The target is a zinc finger DksA/TraR C4-type domain-containing protein from the Patescibacteria group.

Target sequence: MNDYTKYKKALDTEFENLGKELSKLGIQNIEDPSSWDVKNPEMDIMGADENEVADRSEEIQIDSIILNELTVRYNNVVRALRKLKDGTYGMCEIDGKPIEEDRLQANPSARTCMEHVEQEQV

Starting minibinder sequence: MTIEELADAFGISEEELRRLIEKARRAEREGRASQLAYLLLQLVRFIEQPESGNAIALYEDLLTHLIINGSERARRKAKQALAEIRRERQ

Folding the sequences together gives this model.
């Protein structure tokens, strides 16, 4: 009998912190809360000089990449919280076997065991 | 990936990183390890076993944790490292 309730606080905290970081980088879609849109990068460089444009352009590229990665983690956290609520948490989505405890300790939002981690990305 | 690259992601020397690894190992043995400690130890085990194919995924998890929870310096370094990984995987 596995007691997964110990991960709920960590997932709640990560959910809050992810929401803060995502809000710095993008705008949550009103009709689909699991989706985040990149802020308009052209408005960020309006009126900037040549050096500021180059710096902001690289920052926007990094922010776009990070937004995508954090959105995936955010959705995995939401998914994990739902799984805790409905009693399906802790099972690998690929083979249905329990996820390793050390993997869940390191990443409570994990969807797969380490064997199938490459199949986790959507 | 190497211990040197991991130390750079933390913004510390290799010697300081090895000290952090030992602290994390002690915390794990004593049942008081943080999530960061578990991430670090799991990644180190895969670095030490080079035939494992999962070290990069664990590194990405560590970087993401630092982006969410780290100091401003650690967050900035982690964002750059993760973006570089994504550019190279195209």
């Amino acid at each position: 009998m596995n007691d997964y309730t110990k991960y709920k606080k960590a997932l709640d905290t990560e959910f809050e912190n992810l929401g803060k970081e995502l809000s710095k980088l993008g705008i949550q879609n009103i009709e689909d809360p699991s989706s985040w849109d990149v802020k308009n990068p052209e408005m960020d460089i309006m009126g900037a000089d040549e050096n500021e444009v180059a710096d902001r352009s690289e920052e926007i590229q990094i922010d776009s990449i990070i937004l995508n990665e954090l959105t995936v983690r955010y959705n995995n956290v939401v998914r994990a919280l739902r799984k805790l609520k409905d009693g399906t948490y802790g099972m690998c989505e690929i083979d249905g076997k329990p996820i390793e405890e050390d993997r869940l300790q390191a990443n409570p939002s994990a969807r797969t065991c380490m064997e199938h981690v490459e199949q986790e990305q959507v | 990936m190497t211990i040197e690259e991991l130390a750079d992601a933390f913004g510390i020397s290799e010697e300081e990183l090895r000290r952090l690894i030992e602290k994390a190992r002690r915390a794990e043995r004593e049942g008081r390890a943080s999530q960061l400690a578990y991430l670090l130890l799991q990644l180190v085990r895969f670095i030490e076993q080079p035939e494992s194919g999962n070290a990069i995924a664990l590194y990405e998890d560590l970087l993401t944790h630092l982006i969410i929870n780290g100091s401003e310096r650690a967050r900035r370094k982690a964002k750059q490292a993760l973006a570089e990984i994504r550019r190279e995987r195209q």

All structures and binding changes here come from a computational model's assessment of each variant's interface, not from measurements.

The binder's Ala57 rests against target Val117, and its Arg75 forms a salt bridge with target Glu21, close to Lys24. May I ask whether the A57R/R75F variant is predicted to bind less or more avidly than the starting design?

Far less avidly, so both mutations are dropped. The model cannot place this variant reliably. Arginine may be too bulky beside Val117, and phenylalanine cannot replace the charge pairing with Glu21.

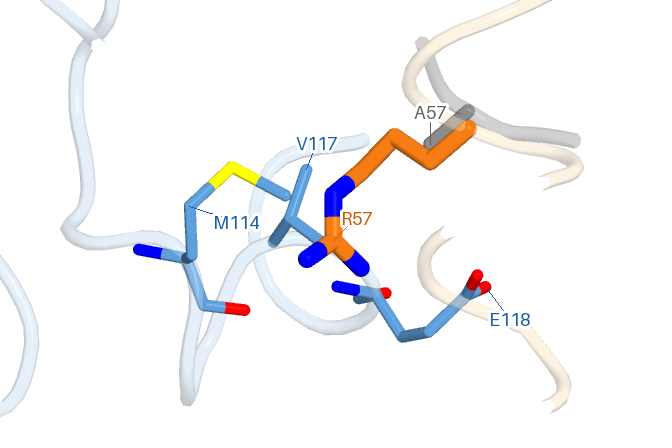
A57R overlaid on the earlier pose near target Met114, Val117 and Glu118, with the old side chain gray, the new one orange and target residues blue. Each close-up shows one of several predicted models, with close polar atoms joined by dashes; the text follows the consensus of the predictions, so the two can differ.

Binder Gln35 hydrogen-bonds to the backbone of target Ala106. The binder's Ile67 touches target Ile66 and Leu70, and its Ala83 meets target Ile62 and Ile65. Does Q35N/I67L/A83P strengthen or weaken the modelled complex?

It weakens it greatly, leaving no trustworthy pose, and is discarded. Proline probably disturbs the helix around position 83, and the shorter asparagine may not reach Ala106.

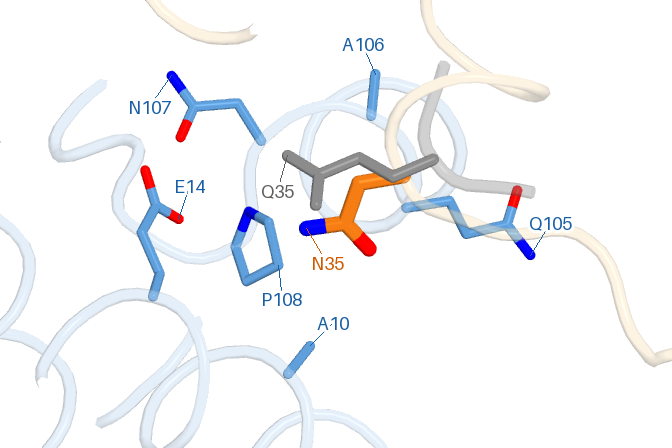
Q35N beside target Ala10, Glu14 and Gln105 through Pro108.

Binder Leu39 touches target Ala106, while binder Asp61 makes a salt bridge with target Arg103 and a hydrogen bond to Asn107. Should we expect L39F/D61F to bind worse than the starting design?

Yes, far worse in the prediction, and it is not kept. Its placement is uncertain, but phenylalanine cannot supply the aspartate's polar bonds, and either ring might crowd the interface.

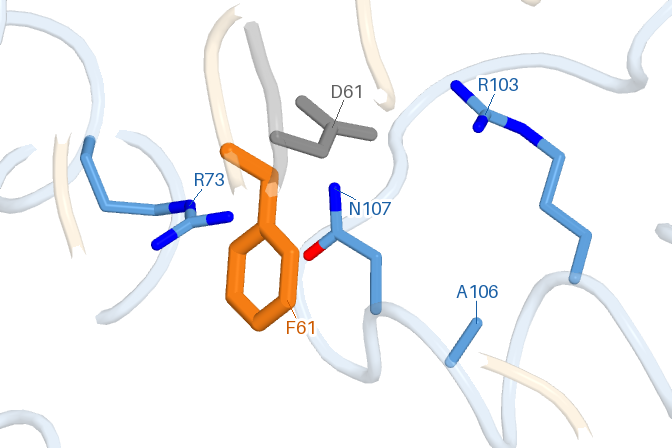
D61F overlaid on the earlier pose, with target Arg73, Arg103, Ala106 and Asn107.

The binder's Gln35 and Tyr38 both meet target Ala106, with Tyr38 also covering Gln105, and its Ile67 lies against target Ile66 and Leu70. What effect does Q35M/Y38H/I67N have on affinity?

Predicted affinity falls sharply, so the starting design stays. No dependable complex emerges. Losing the glutamine's hydrogen bond and placing polar asparagine against hydrophobic side chains are both plausible causes.

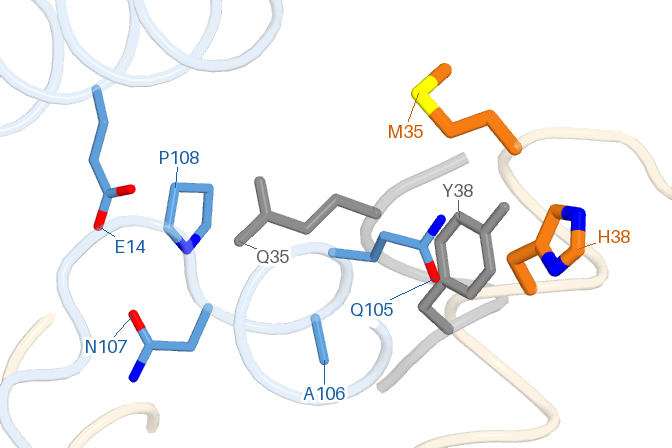
Q35M/Y38H overlaid on the earlier pose, near target Glu14 and Gln105 through Pro108.

Binder Gln42 only grazes target Asp102, Arg103, Ala106 and Met114. Binder Phe46 touches that methionine, and binder Arg86 lies on target Ile65 and pairs with Glu69. Could you tell me whether Q42W/F46L/R86T improves affinity?

No, computed affinity is about steady, and nothing is carried forward. Trp42 packs against the residues glutamine grazed, and Thr86 keeps Ile65 while hydrogen-bonding to Glu69. Binder positions 46, 54 and 58 lose Met114, though Asn54 gains a hydrogen bond to target Glu118. The gains and losses may cancel.

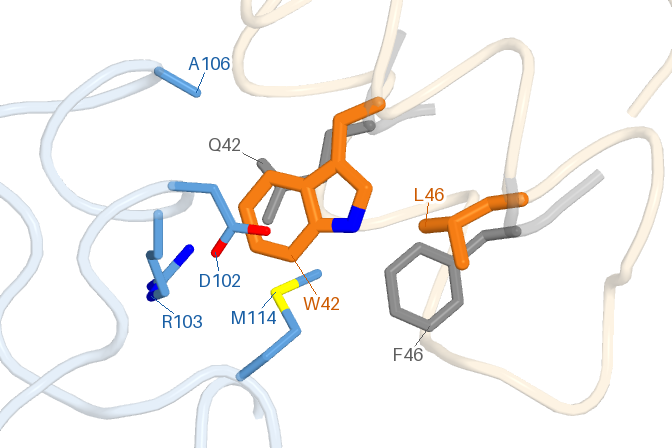
Q42W/F46L with target Asp102, Arg103, Ala106 and Met114.

Binder Asn54 sits against target Met114, and binder Lys79 against target Ile66. Tighter or looser binding after N54M/K79R?

Tighter, the model predicts, and this becomes the best design so far. Met54 stays on Met114, while Arg79 keeps Ile66 and adds a salt bridge to target Asp63. Methionine probably suits its hydrophobic neighbour better, and arginine reaches farther than lysine, but this round does not separate their contributions.

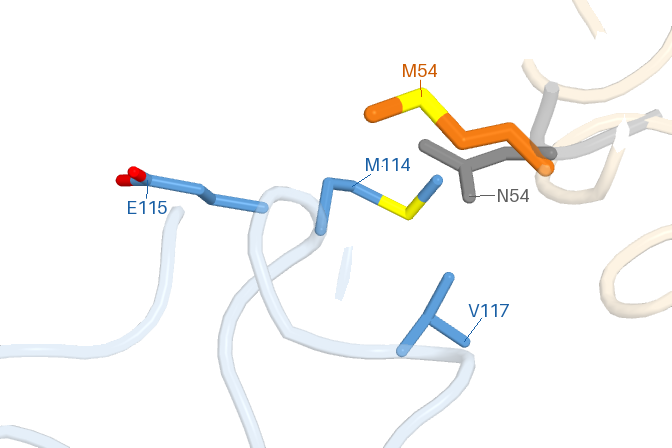
N54M beside target Met114, Glu115 and Val117.

Binder Ile68 touches target Asn17, Leu18 and Leu70, whereas the binder's Arg25 and Arg73 have no lasting contact with the target. Is R25F/I68L/R73Q expected to bind less or more avidly than the best design so far?

More avidly, and all three mutations are carried forward. Leu68 lies against target Leu18 and Glu21. Meanwhile binder Arg45, Phe46 and Ile67 lose their contacts with target Asp102, Met114 and Ile66, respectively. The contacts do not explain the gain, and no single mutation can be credited.

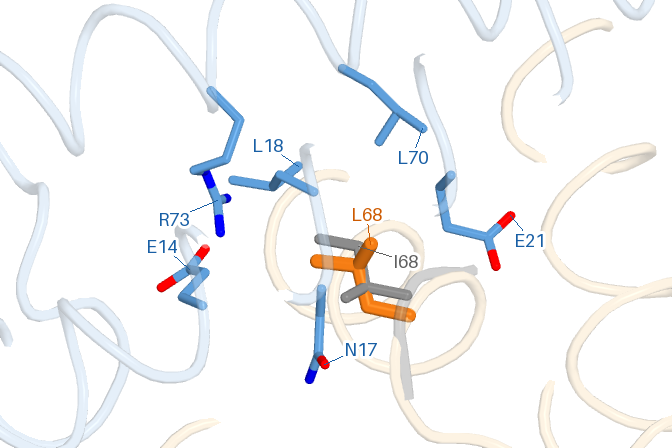
I68L among target Glu14, Asn17, Leu18, Glu21, Leu70 and Arg73.

Leu6 and Glu22, in the binder's first and second helices, make no consistent contact with the target. Does L6I/E22K strengthen or weaken the predicted complex?

It does neither, and is not adopted. The new side chains also stay off the target. Binder Asn69 loses its hydrogen bond to target Asn17, which suggests that this bond matters little.

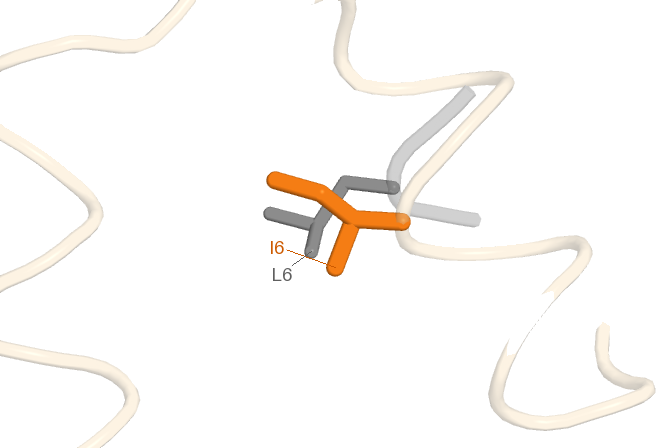
L6I, with no target residue near enough to draw.

Binder Gln35 bonds to the backbone of target Ala106, and binder Arg87 now leans on target Ile65. May I ask whether Q35Y/R87D should bind worse than the best design so far?

Yes, it is predicted to bind much worse and is dropped. Tyr35 touches target Ala106 and Pro108 without the hydrogen bond, Asp87 leaves Ile65, and binder Asp61 loses its salt bridge to target Arg103. Any of these losses could contribute.

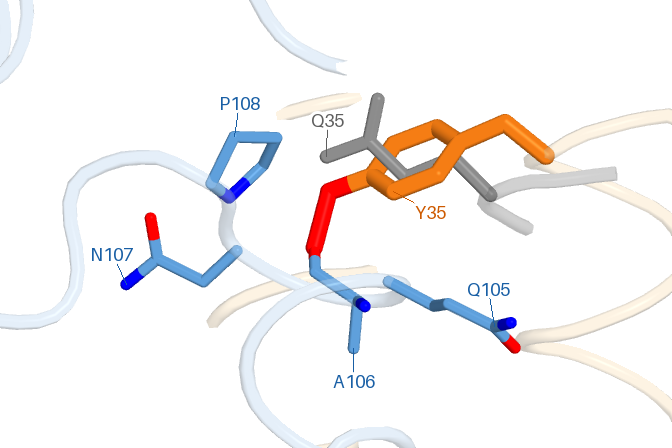
Q35Y beside target Gln105 through Pro108.

Binder Leu39 meets target Ala106, and binder Leu82 lies against target Ile66 and Glu69. How does L39K/L82Q affect affinity?

Modelled affinity decreases steeply, so both leucines stay. The variant has no reliable placement. Burying a charged or polar group where leucine sat probably costs favourable interactions with water without enough in return.

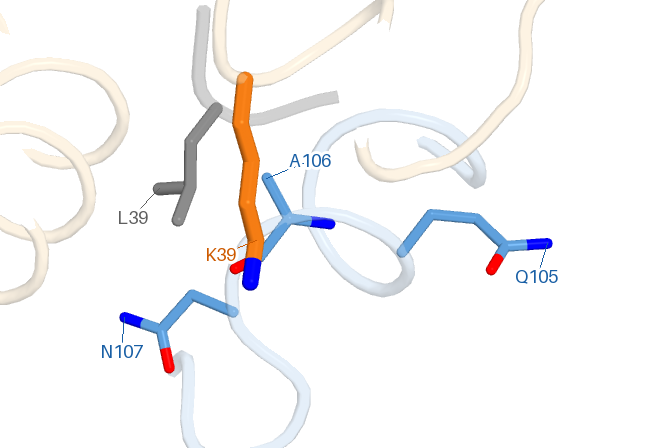
L39K overlaid on the earlier pose, near target Gln105, Ala106 and Asn107.

Binder Tyr38 covers target Gln105 and Ala106, binder Leu68 touches target Leu18 and Glu21, and binder Arg79 pairs with target Asp63. Would you tell me whether Y38H/L68Y/R79K improves affinity?

No, predicted affinity drops, and the mutations are set aside. His38 keeps the same partners. Tyr68 hydrogen-bonds to target Glu14 and Arg73 and packs more widely, while Lys79 pairs with Glu21 instead of Asp63. Binder Gln35 and Ile67 gain contacts, but binder Met54 loses one with target Val117. The Asp63 and Val117 losses may outweigh the additions.

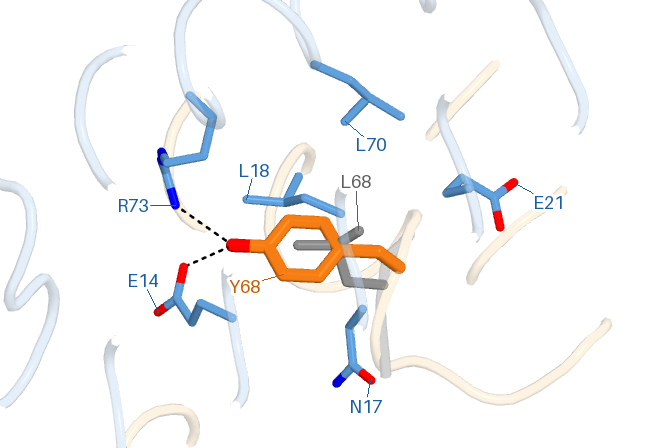
L68Y among target Glu14, Asn17, Leu18, Glu21, Leu70 and Arg73.

Binder Ala57 faces target Val117, and binder Ala83 faces target Ile62 and Ile65. Tighter or looser after A57F/A83D?

Much looser by prediction, so the alanines remain. The model finds no convincing arrangement. Phenylalanine may not fit at 57, and aspartate would press a charge against the isoleucines.

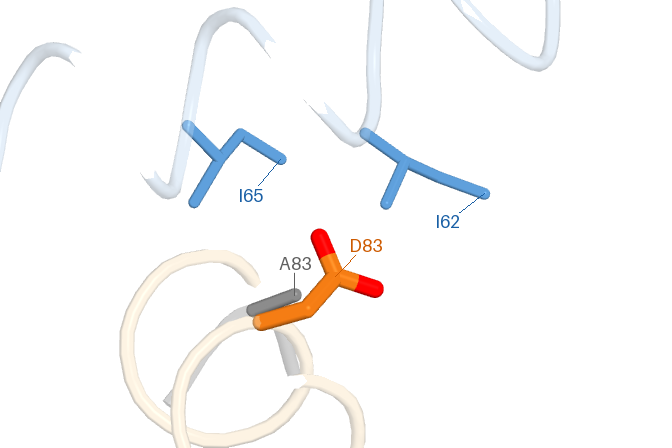
A83D beside target Ile62 and Ile65.

Binder Gln35 holds the backbone of target Ala106, and binder Thr64 rests on target Arg73. Does the model have Q35M/T64R binding less or more avidly than the best design so far?

Far less avidly, and it is discarded. Met35 touches target Pro108 but gives up the hydrogen bond. Arg64 gains a salt bridge with target Glu69 yet sits near positively charged Arg73. The missing bond, charge repulsion or both may be responsible.

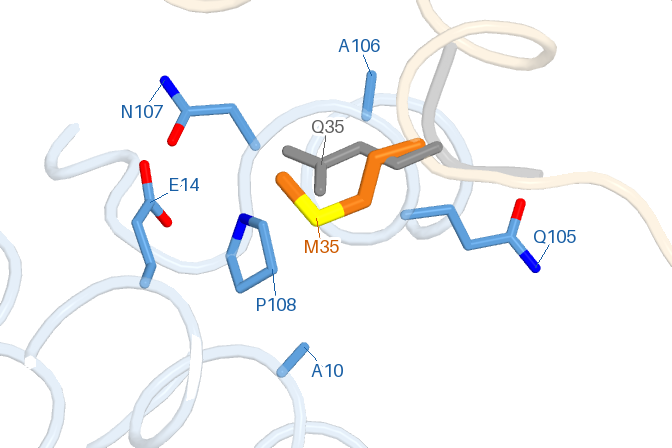
Q35M near target Ala10, Glu14 and Gln105 through Pro108.

Binder Gln42 brushes the target around Arg103, binder Ala57 meets target Val117, and binder Leu68 meets target Leu18 and Glu21. Does Q42M/A57E/L68Y strengthen or weaken the computed complex?

It weakens it greatly and is not kept. Met42 settles against target Asp102, Arg103 and Met114, Tyr68 again bonds to target Glu14 and Arg73, and the contacts that binder Arg45, Phe46 and Ile67 lost earlier return. These gains do not explain the result. Glu57 puts a charge against Val117, a possible cost, and Tyr68 may also be unfavourable.

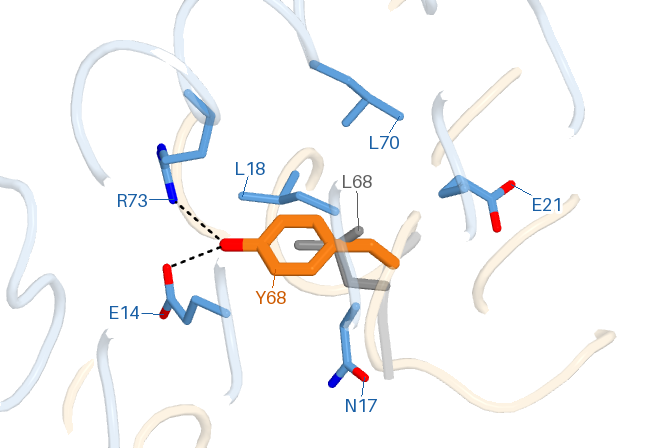
L68Y with target Glu14, Asn17, Leu18, Glu21, Leu70 and Arg73.

The binder's neighbouring Ala57 and Leu58 touch target Val117 and Met114, respectively. Should A57V/L58T bind worse than the best design so far?

Yes, far worse according to the model, so it is dropped. Val57 only skims target Arg103, Ala106 and Met114, while Thr58 keeps Met114. Contacts appear elsewhere, but binder Met54 loses Val117 and binder Asp61 loses its Arg103 salt bridge. Both new residues branch close to the backbone, which may unsettle or shift their helix.

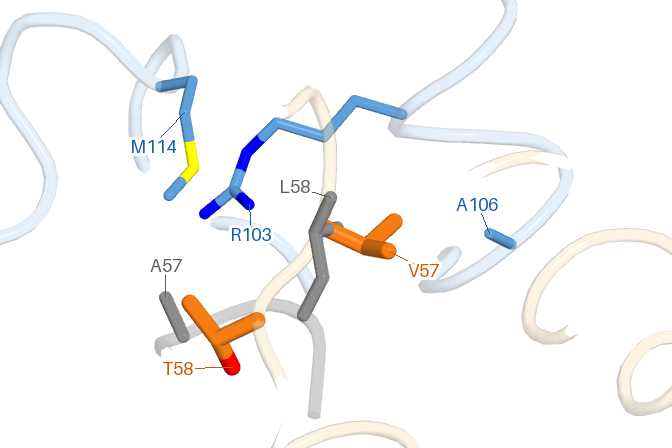
A57V/L58T with the old binder overlaid on the new pose, near target Arg103, Ala106 and Met114.

Binder Asp61 now bridges target Arg73 and Arg103 and bonds to Asn107. Binder Gln42 lightly touches the patch around Arg103, and binder Leu68 lies on target Leu18 and Glu21. What does Q42Y/D61I/L68T do to affinity?

Expected affinity decreases greatly, and the variant is rejected. It yields no credible pose. Removing the negative charge between the arginines is a likely cause, although the other mutations may share the blame.

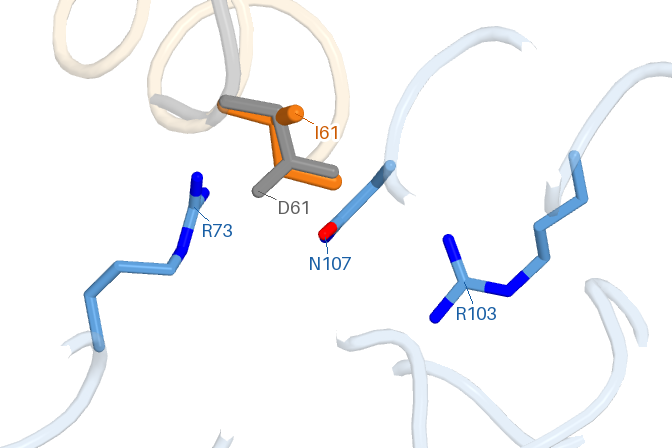
D61I overlaid on the earlier pose, with target Arg73, Arg103 and Asn107.

Binder Gln35 bonds to the backbone of target Ala106, and binder Met54 spans target Met114 and Val117. Could you tell me whether Q35R/M54V improves affinity?

No, predicted affinity is about the same, and neither mutation is adopted. Arg35 preserves the backbone bond, pairs with target Glu14 and touches Pro108. Val54 keeps Val117 but trades Met114 for target Glu118. Arginine may be tolerated because it can still donate the hydrogen bond, or its gains may offset a loss at 54.

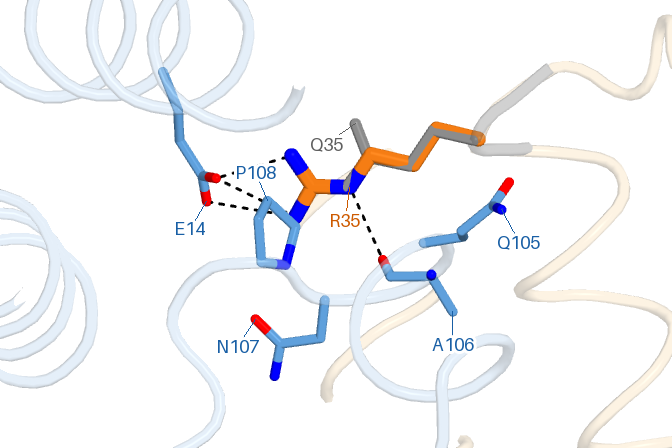
Q35R beside target Glu14 and Gln105 through Pro108.

Which design comes out best overall?

It carries N54M/K79R and R25F/I68L/R73Q, and is predicted to bind far better than the start, with a confidently modelled interface.

Final sequence: MTIEELADAFGISEEELRRLIEKAFRAEREGRASQLAYLLLQLVRFIEQPESGMAIALYEDLLTHLILNGSEQARRKARQALAEIRRERQ

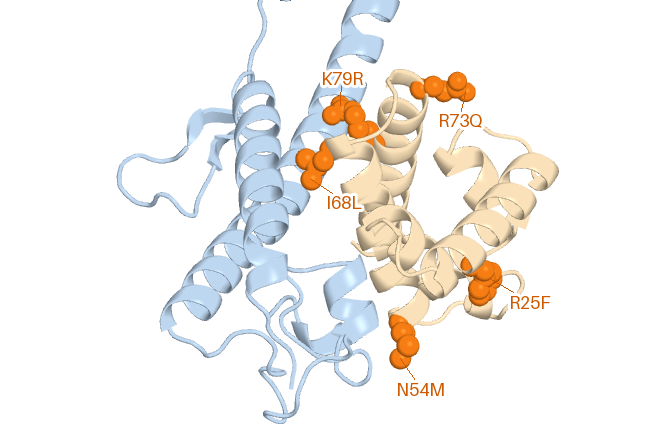
The final complex, with the target pale blue, the binder pale orange and side chains that differ from the start as orange spheres.

What does this target want from a binder?

The predictions favor hydrophobic packing and well-placed polar bonds along the binder's last three helices, though no mutation was tested alone. On the third helix, they favor a hydrogen-bond donor at 35, glutamine or perhaps arginine, that reaches the backbone of target Ala106, with binder Tyr38 and Leu39 packed alongside.

On the fourth helix, Met54, small Ala57 and Leu58 cover the target's Met114 and Val117. Binder Asp61 supplies a negative charge for target Arg73 and Arg103, and leucine at 68 suits target Leu18. On the fifth, Arg75, Arg79 and Arg86 pair with target Glu21, Asp63 and Glu69, while binder Leu82 and Ala83 cover target Ile62, Ile65 and Ile66.

The predictions argue against enlarging binder Ala57, making position 61 hydrophobic, putting a positive charge at 64 or proline at 83, and placing charged or polar side chains on the hydrophobic patches. Extra contacts, such as those of tyrosine at 68, do not by themselves mean better predicted binding.